The target was the chemotaxis protein CheW from Bacteroidota.

Target sequence: MSSQQEALSSSLEELKKEASSPQKEGKQNSGERSQLIVFKLAGEEYALPIDQVKEVVLTPRLAHVPHTPPYILGAANIRGSVIAIMDLEHKFQLSDRIVDVKVQEHYSLVIENEKFKVGVLVKEVPNTLSIEAEDIDDSKEVLQFSSLKEECVRGIAKVGDRMIILLDIIAMLEIDDASNAGI

Starting minibinder sequence: SLSLEERAAELLRNSGAESAILARFLRGYSEEELEEFVRKAEESEEEDLPEVIMTGLEELYRRRQQ

Predicted structure:
Amino acid sequence: MSSQQEALSSSLEELKKEASSPQKEGKQNSGERSQLIVFKLAGEEYALPIDQVKEVVLTPRLAHVPHTPPYILGAANIRGSVIAIMDLEHKFQLSDRIVDVKVQEHYSLVIENEKFKVGVLVKEVPNTLSIEAEDIDDSKEVLQFSSLKEECVRGIAKVGDRMIILLDIIAMLEIDDASNAGI
Amino acid sequence: SLSLEERAAELLRNSGAESAILARFLRGYSEEELEEFVRKAEESEEEDLPEVIMTGLEELYRRRQQ
């Protein structure tokens, strides 16, 4: 593991430890908080709950995978797991560009639950954000204004002038799993 | 017994590719195309299996480019 890889892994683990511990002696009276990992797709901010991200790695060498949708960049061996690496900019039709072979200068967010383990390509080191749950707008009116399908968006967080789209990556993967019959 | 397609999908799942995404791409391959992929993976040591799978995926891809 490279020095940069070790630093990324250590930072993520430290943030997760802070998110799971009780607050200091004083309790915040601001309601329930969400811990997010924030990244950019085509210049816009998106986020996932930090507990859905198992690790952040430098994207390793990819093997080409035939017959996949174009947003599947390839397969990577990440610590003994061979997983798909997804380009969400392409999947959400935010860019016509196909990421070239230099994906190894980018990062992958490894997302895992009991059904899925996949990587999501991000072009810059992601950041974290702690936000109050009431600052997340999950109304149907707001979700219908996003450029994404409602099933892929959990809500929109407004932080000052920033609008951060909270993705439901698990729901997105469930829909893809159920609806793709052919390839 | 499992078909070659089912055996290839199981190999992907056992290597940590529990995402249905990778397993889906195998549906379009013939048994002849999958035979070498499955054989090499099943003959490999467990420690080598991820890289054998990576190499096999690339070979399947290259064959379809021709």

All structures and changes in binding described here were computed, and none was checked by experiment.

## Candidate 1

The starting design, serving as the template, received G16Y, I21F, F25M and P50S. Binder Gly16 and Ile21 had only grazed the target, while Phe25 lay against target His67 and Pro50 against target Gly80.

Predicted binding was reduced. Tyr16 and Phe21 both reached target Ile72, Met25 moved to target Val65, and Ser50 hydrogen-bonded to the target's Gly80 backbone. Binder Glu58, however, traded its hydrogen bonds with target His64 for a salt bridge to target Arg61, a change that may have outweighed the added packing.

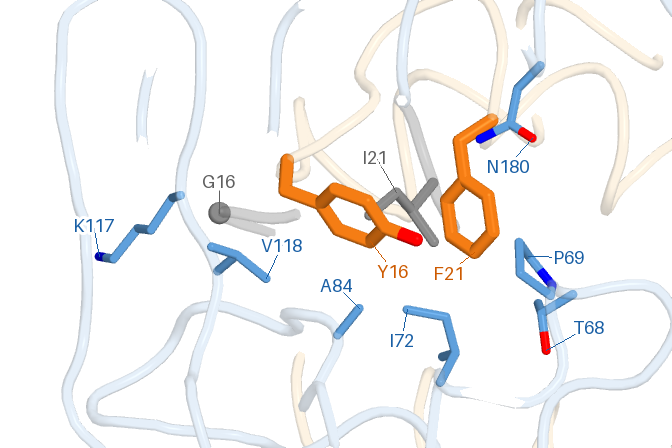
G16Y and I21F near target Ile72, Ala84 and Val118, with the old binder laid onto the new pose (old side chains gray, new ones orange, target residues blue). In every panel, a dashed line is a polar contact in that particular model; only those that persist from model to model count as bonds in the text.

## Candidate 2

Y61K replaced a helix 4 tyrosine that rested on target His64 and Pro66.

This substitution was predicted to impair binding. Lys61 touched only His64, and binder Glu58 again left that histidine for target Arg61. A flat aromatic ring probably covered the histidine and proline better than a flexible, charged chain could.

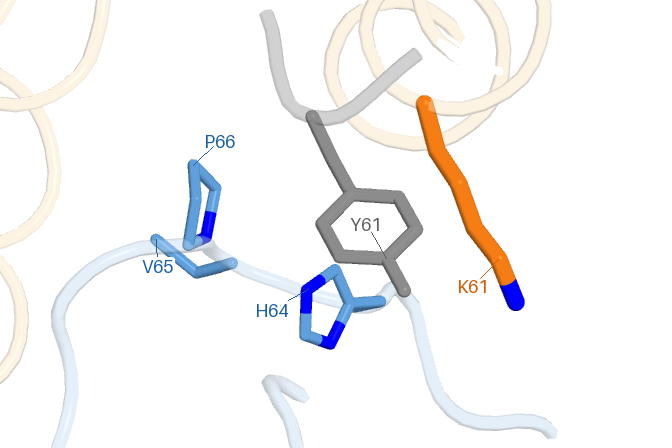
Y61K beside target His64, Val65 and Pro66.

## Candidate 3

S15T, F25M, E51Q and L57K were combined. Binder Ser15 had formed a backbone hydrogen bond with target Val82, Phe25 had touched target His67, and Glu51 had bonded to target Arg61 and Asn77. Leu57 sat loosely near target Val65 and Pro66.

The candidate was expected to be a much weaker binder, and no reliable bound structure emerged. Gln51 could not preserve the salt bridge to Arg61, and Lys57 brought charge to a nonpolar patch; either may have contributed.

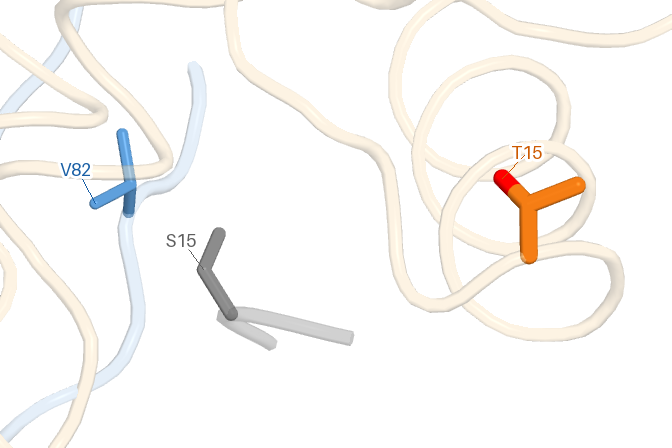
S15T near target Val82, with the variant laid onto the template's pose.

## Candidate 4

E58D shortened the helix 4 side chain that hydrogen-bonded to both the ring and backbone of target His64.

Predicted binding was essentially unchanged, so the template kept Glu58. Asp58 retained the backbone bond and packed against target Ala63, while binder Arg24 gained a salt bridge to target Asp177. The bond to the histidine ring appeared dispensable in this setting.

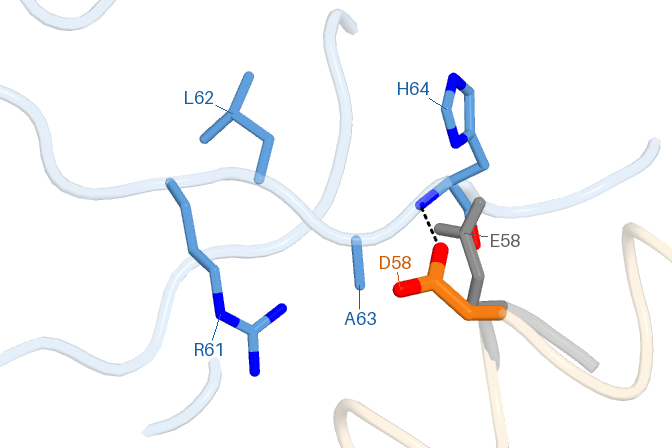
E58D beside target Arg61, Ala63 and His64.

## Candidate 5

This candidate carried R27I, E51D, M54F and E58N. Binder Arg27 had brushed target Asn180, and Glu51 and Glu58 had bonded to target Arg61 and His64, respectively. Met54 nestled among target Leu62, Ala63, Ala75, Ala76, Asn77 and Val82.

It underperformed badly in silico and yielded no dependable pose. A rigid phenylalanine may not have fitted where methionine could bend, although shortening the polar side chains on either side could also have mattered.

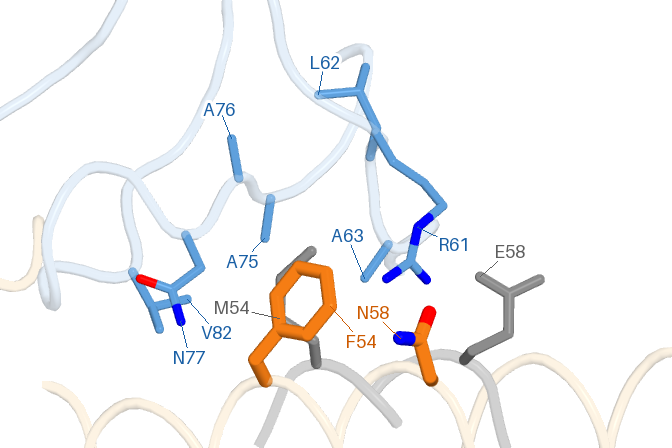
M54F and E58N near target Arg61, Ala63, Ala75 and Val82.

## Candidate 6

R24K exchanged one positive residue for another in helix 2, where arginine had leaned on target Asn180.

Predicted affinity stayed about the same, and the template was retained. Lys24 kept that contact and added a salt bridge and backbone hydrogen bond with target Asp177. Such bonds may yield little when water competes for the same groups.

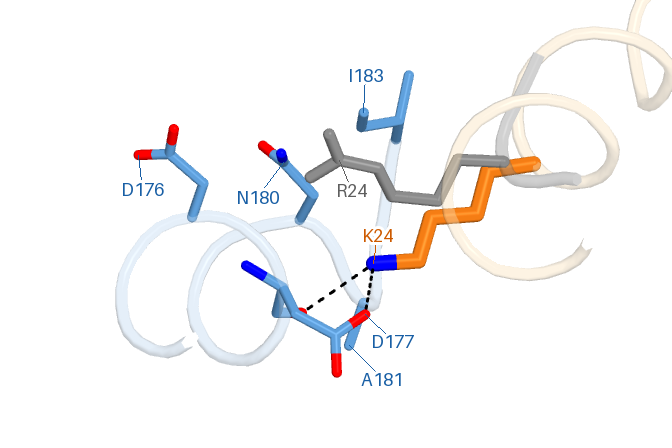
R24K beside target Asp176, Asp177 and Asn180.

## Candidate 7

S15A, E18N, G28N and L60I were introduced together. Binder Ser15 had paired with the backbone of target Val82, and Glu18 had skimmed target Lys115. Neither Gly28 nor Leu60 had a lasting contact.

The combination was expected to enhance affinity and became the template. Ala15 preserved the backbone bond, which needs no serine hydroxyl, and Asn18 remained loosely engaged. Asn28 hydrogen-bonded to target His67, Ile60 packed on target Pro66, and binder Arg64 now touched both. Fuller coverage of this target loop plausibly helped, though no substitution could be credited individually.

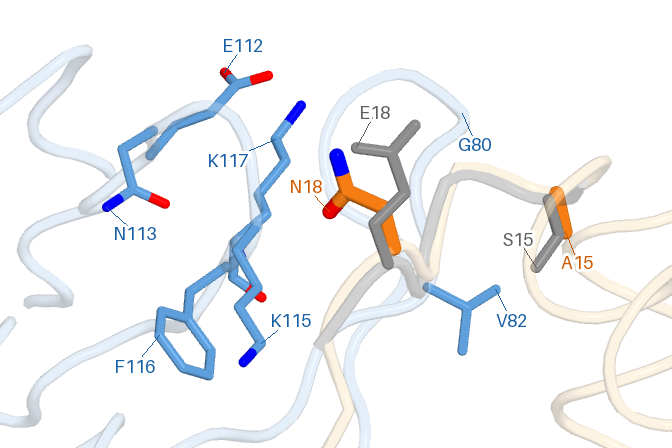
E18N and S15A near target Val82, Lys115 and Lys117.

## Candidate 8

Next came N18D, I21R and L57V, all at lightly engaged positions. Binder Asn18 lay near target Lys115 and Lys117, Ile21 near target Ala84, Val118 and Leu173, and Leu57 near target Val65 and Ala75.

The set was predicted to impair binding severely, and the complex could not be modelled with confidence. Arg21 may have been costly because it directed a charge toward a hydrophobic surface, but its effect was not isolated.

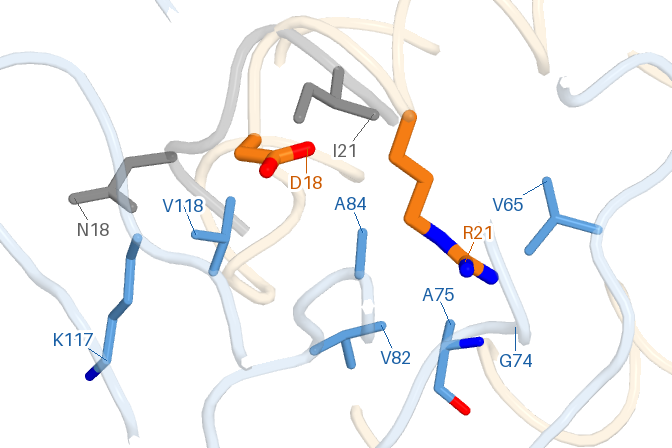
I21R and N18D near target Ala84, Lys117 and Val118, with the variant laid onto the template's pose.

## Candidate 9

A20I, P50K, L57I and Y61N were applied. Binder Ala20 had faintly touched target Asp177, and Leu57 the region around target Val65. Pro50 had rested on target Gly80, and Tyr61 on target His64 and Pro66.

Predicted binding fell sharply, with no trustworthy pose to inspect. Removing the Tyr61 ring had already been unfavorable in candidate 2 and could explain part of the decline.

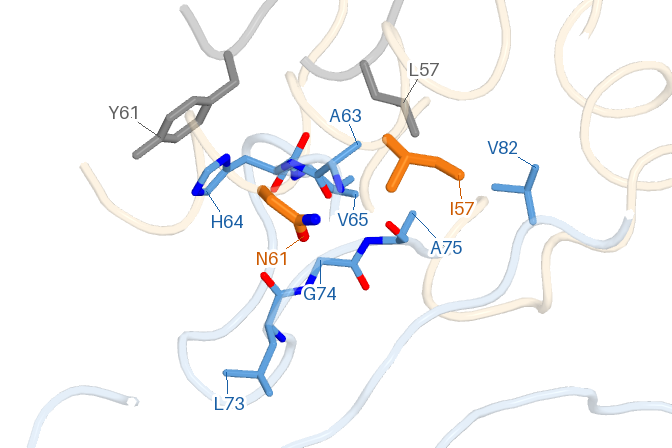
Y61N and L57I near target His64, Val65 and Ala75, with the variant laid onto the template's pose.

## Candidate 10

R64N altered a residue near the end of helix 4 that packed on target Pro66 and His67 and hydrogen-bonded to the latter.

The candidate outperformed the template in silico and replaced it. Asn64 kept the hydrogen bond with a shorter, neutral side chain. Elsewhere, binder Ile21 settled against target Phe116 and Leu173, and Asn18 against target Lys117, while binder Phe25 left target His67 and Arg24 left target Asn180. The benefit may have come from this subtle reseating.

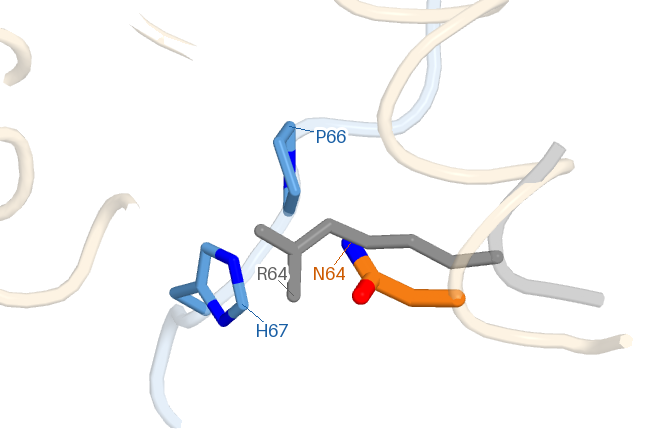
R64N beside target Pro66 and His67.

## Candidate 11

A15H, G16Y, Y29F and I60Y placed new rings at four positions. Binder Ala15 had been bonded to target Val82, with Gly16 hovering nearby. Tyr29 had covered target Pro66 and His67, and Ile60 had also touched Pro66.

Together they were expected to reduce affinity greatly. The binder shifted, His15 lost the backbone bond, and neither Tyr16 nor Phe29 held a contact, although Tyr60 still met Pro66. Bulk at positions 15 and 16 may have prevented a close approach to the target strand.

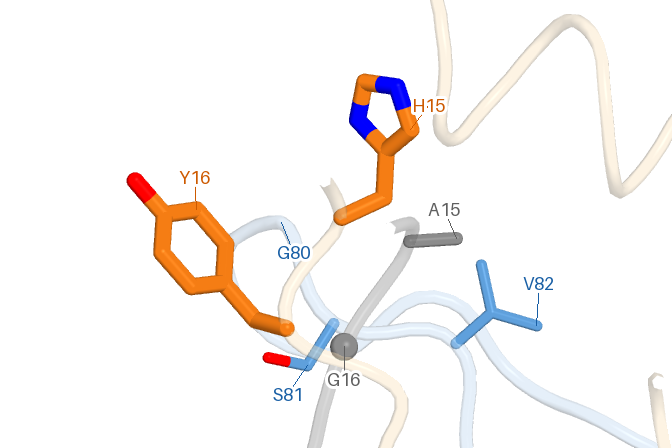
A15H and G16Y near target Gly80, Ser81 and Val82.

## Candidate 12

The substitutions were A9E, N18K, M54A and I60M. Binder Ala9 had made no steady contact, Asn18 had touched target Lys117, and Ile60 target Pro66. Met54 had filled the space among target Ala63, Ala75, Ala76, Asn77 and Val82.

Predicted binding was greatly reduced. In a shifted pose, Lys18 formed a salt bridge with target Glu112, but Ala54 and Met60 scarcely reached the target, and Glu9 stayed clear of it. Emptying the methionine's central site probably cost more than the new bridge could repay.

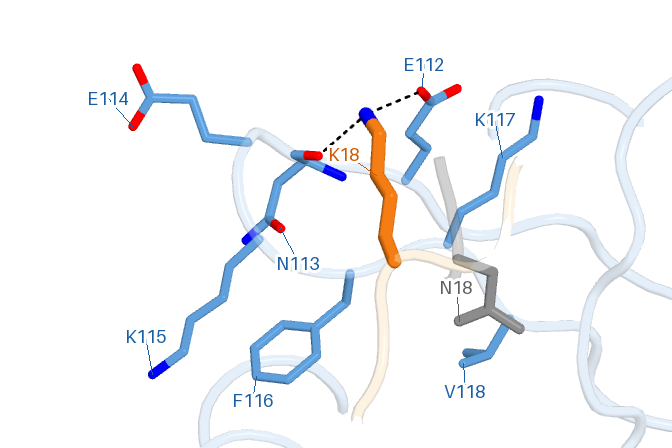
N18K beside target residues Glu112 through Val118.

## Candidate 13

E33K, P50D and I60Y were tested together. Binder Glu33 in helix 3 had hydrogen-bonded to target His67, while Pro50 and Ile60 had packed against target Gly80 and Pro66, respectively.

A much weaker binder was expected, and its placement was uncertain. Reversing the charge at position 33 may have broken the histidine bond, and Asp50 would have put a charge at a close nonpolar contact. Their effects could not be separated from that of Tyr60.

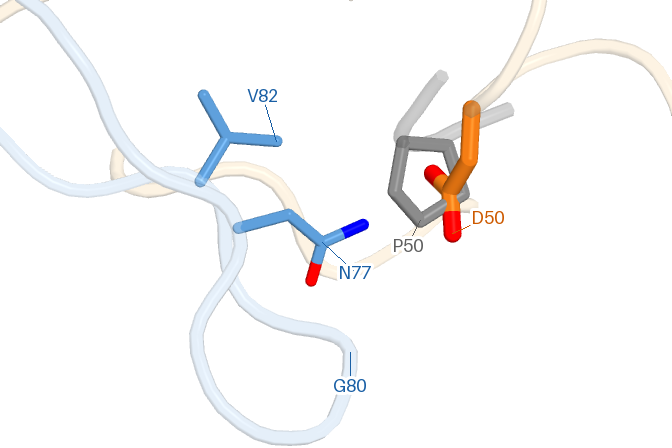
P50D near target Asn77, Gly80 and Val82.

## Candidate 14

I60S put a small polar residue in place of the isoleucine lying against target Pro66.

This was expected to reduce affinity, and Ile60 stayed. Ser60 hardly reached the proline. Binder Ile21 also lost target Phe116 and Leu173, and binder Leu22 lost target Val65, suggesting that hydrophobic packing at position 60 helped seat the wider interface.

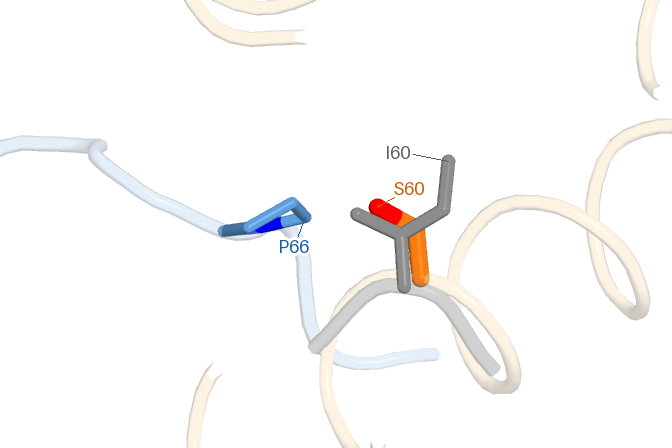
I60S beside target Pro66.

## Candidate 15

N18K was paired with I21V and L57F. Binder Asn18 had touched target Lys117, Ile21 had packed on target Ala84, Phe116 and Leu173, and Leu57 on target Val65 and Pro66.

Predicted binding improved, making this the new template. Lys18 lay along target Glu114 through Lys117, with a salt bridge to target Glu112 and a hydrogen bond to the target's Asn113 backbone. Val21 exchanged Leu173 for target Val118, and Phe57 extended its packing to target Ala75. Both charge pairing and fuller hydrophobic contact may have helped. Lys18 had made the same bonds in candidate 12, so they alone did not ensure a gain.

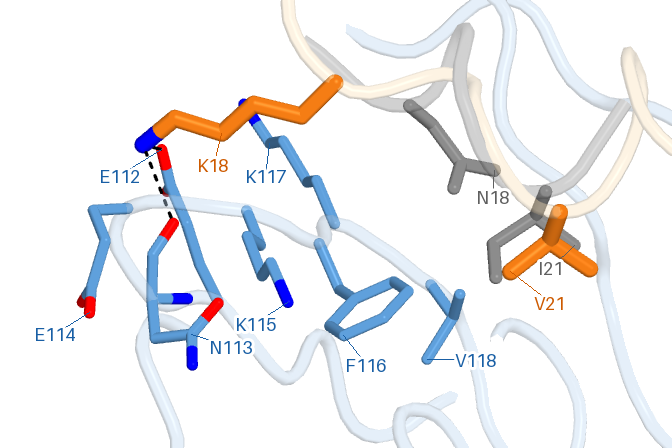
N18K and I21V near target Glu112, Asn113, Phe116 and Val118.

## Candidate 16

Y29W enlarged the aromatic loop residue that covered target Pro66 and His67.

No appreciable change in binding was predicted, and Tyr29 was kept. Trp29 maintained both contacts and added a hydrogen bond to the Pro66 backbone. Tyrosine apparently covered this surface adequately already.

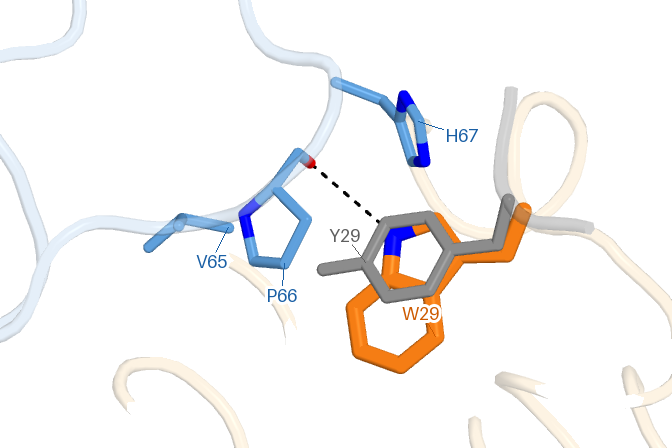
Y29W beside target Val65, Pro66 and His67.

## Candidate 17

R27N, I60F and N64L were combined. Binder Arg27 had hydrogen-bonded to target Asn180, Ile60 had packed on target Pro66, and Asn64 had hydrogen-bonded to target His67.

The candidate underperformed by a wide margin in silico. Asn27 no longer held the target. Phe60 and Leu64 both packed on Pro66, but leucine could not hydrogen-bond to His67, and binder Asn28 and Glu33 lost their bonds to it too. Nonpolar contact seemingly failed to replace this polar network.

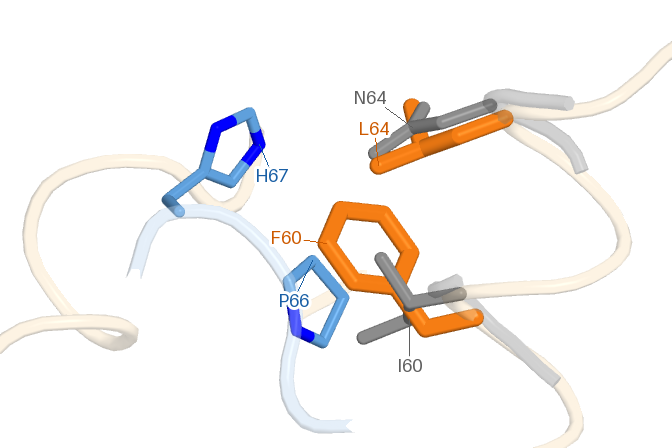
N64L and I60F beside target Pro66 and His67.

## What the predictions favored

Candidate 15 was the best design overall, with a confidently modelled interface and predicted binding far better than the start. It carried S15A, E18K, I21V, G28N, L57F, L60I and R64N.

Final sequence: SLSLEERAAELLRNAGAKSAVLARFLRNYSEEELEEFVRKAEESEEEDLPEVIMTGFEEIYRRNQQ

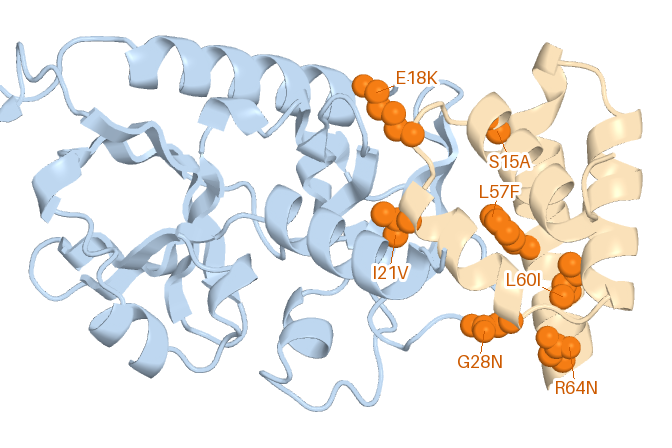
The final complex, with the target pale blue, the binder pale orange and side chains differing from the start as orange spheres.

The predictions favored a hydrophobic center, with binder Met54 against target Ala63 and Ala75, Phe57 against target Val65, and Val21 and Leu22 around target Ala84. A small residue at binder position 15 suited the backbone pairing with target Val82. Target Pro66 was best covered by binder Ile60 and Tyr61, with tyrosine or tryptophan at position 29.

Around this center, the preferred designs offered polar partners: binder Asn28, Glu33 and Asn64 for target His67, Glu or Asp at position 58 for target His64, Glu51 for target Arg61, Lys18 for target Glu112, and Arg27 for target Asn180.

Single substitutions argued against serine at binder position 60 and lysine at 61. Combined substitutions, less conclusively, argued against bulk at 15 and 16, charge at 21, 50 or 57, alanine or phenylalanine at 54, aromatic rings at 60, and loss of the His67 hydrogen bonds. Extra polar bonds at the edge brought little predicted benefit on their own.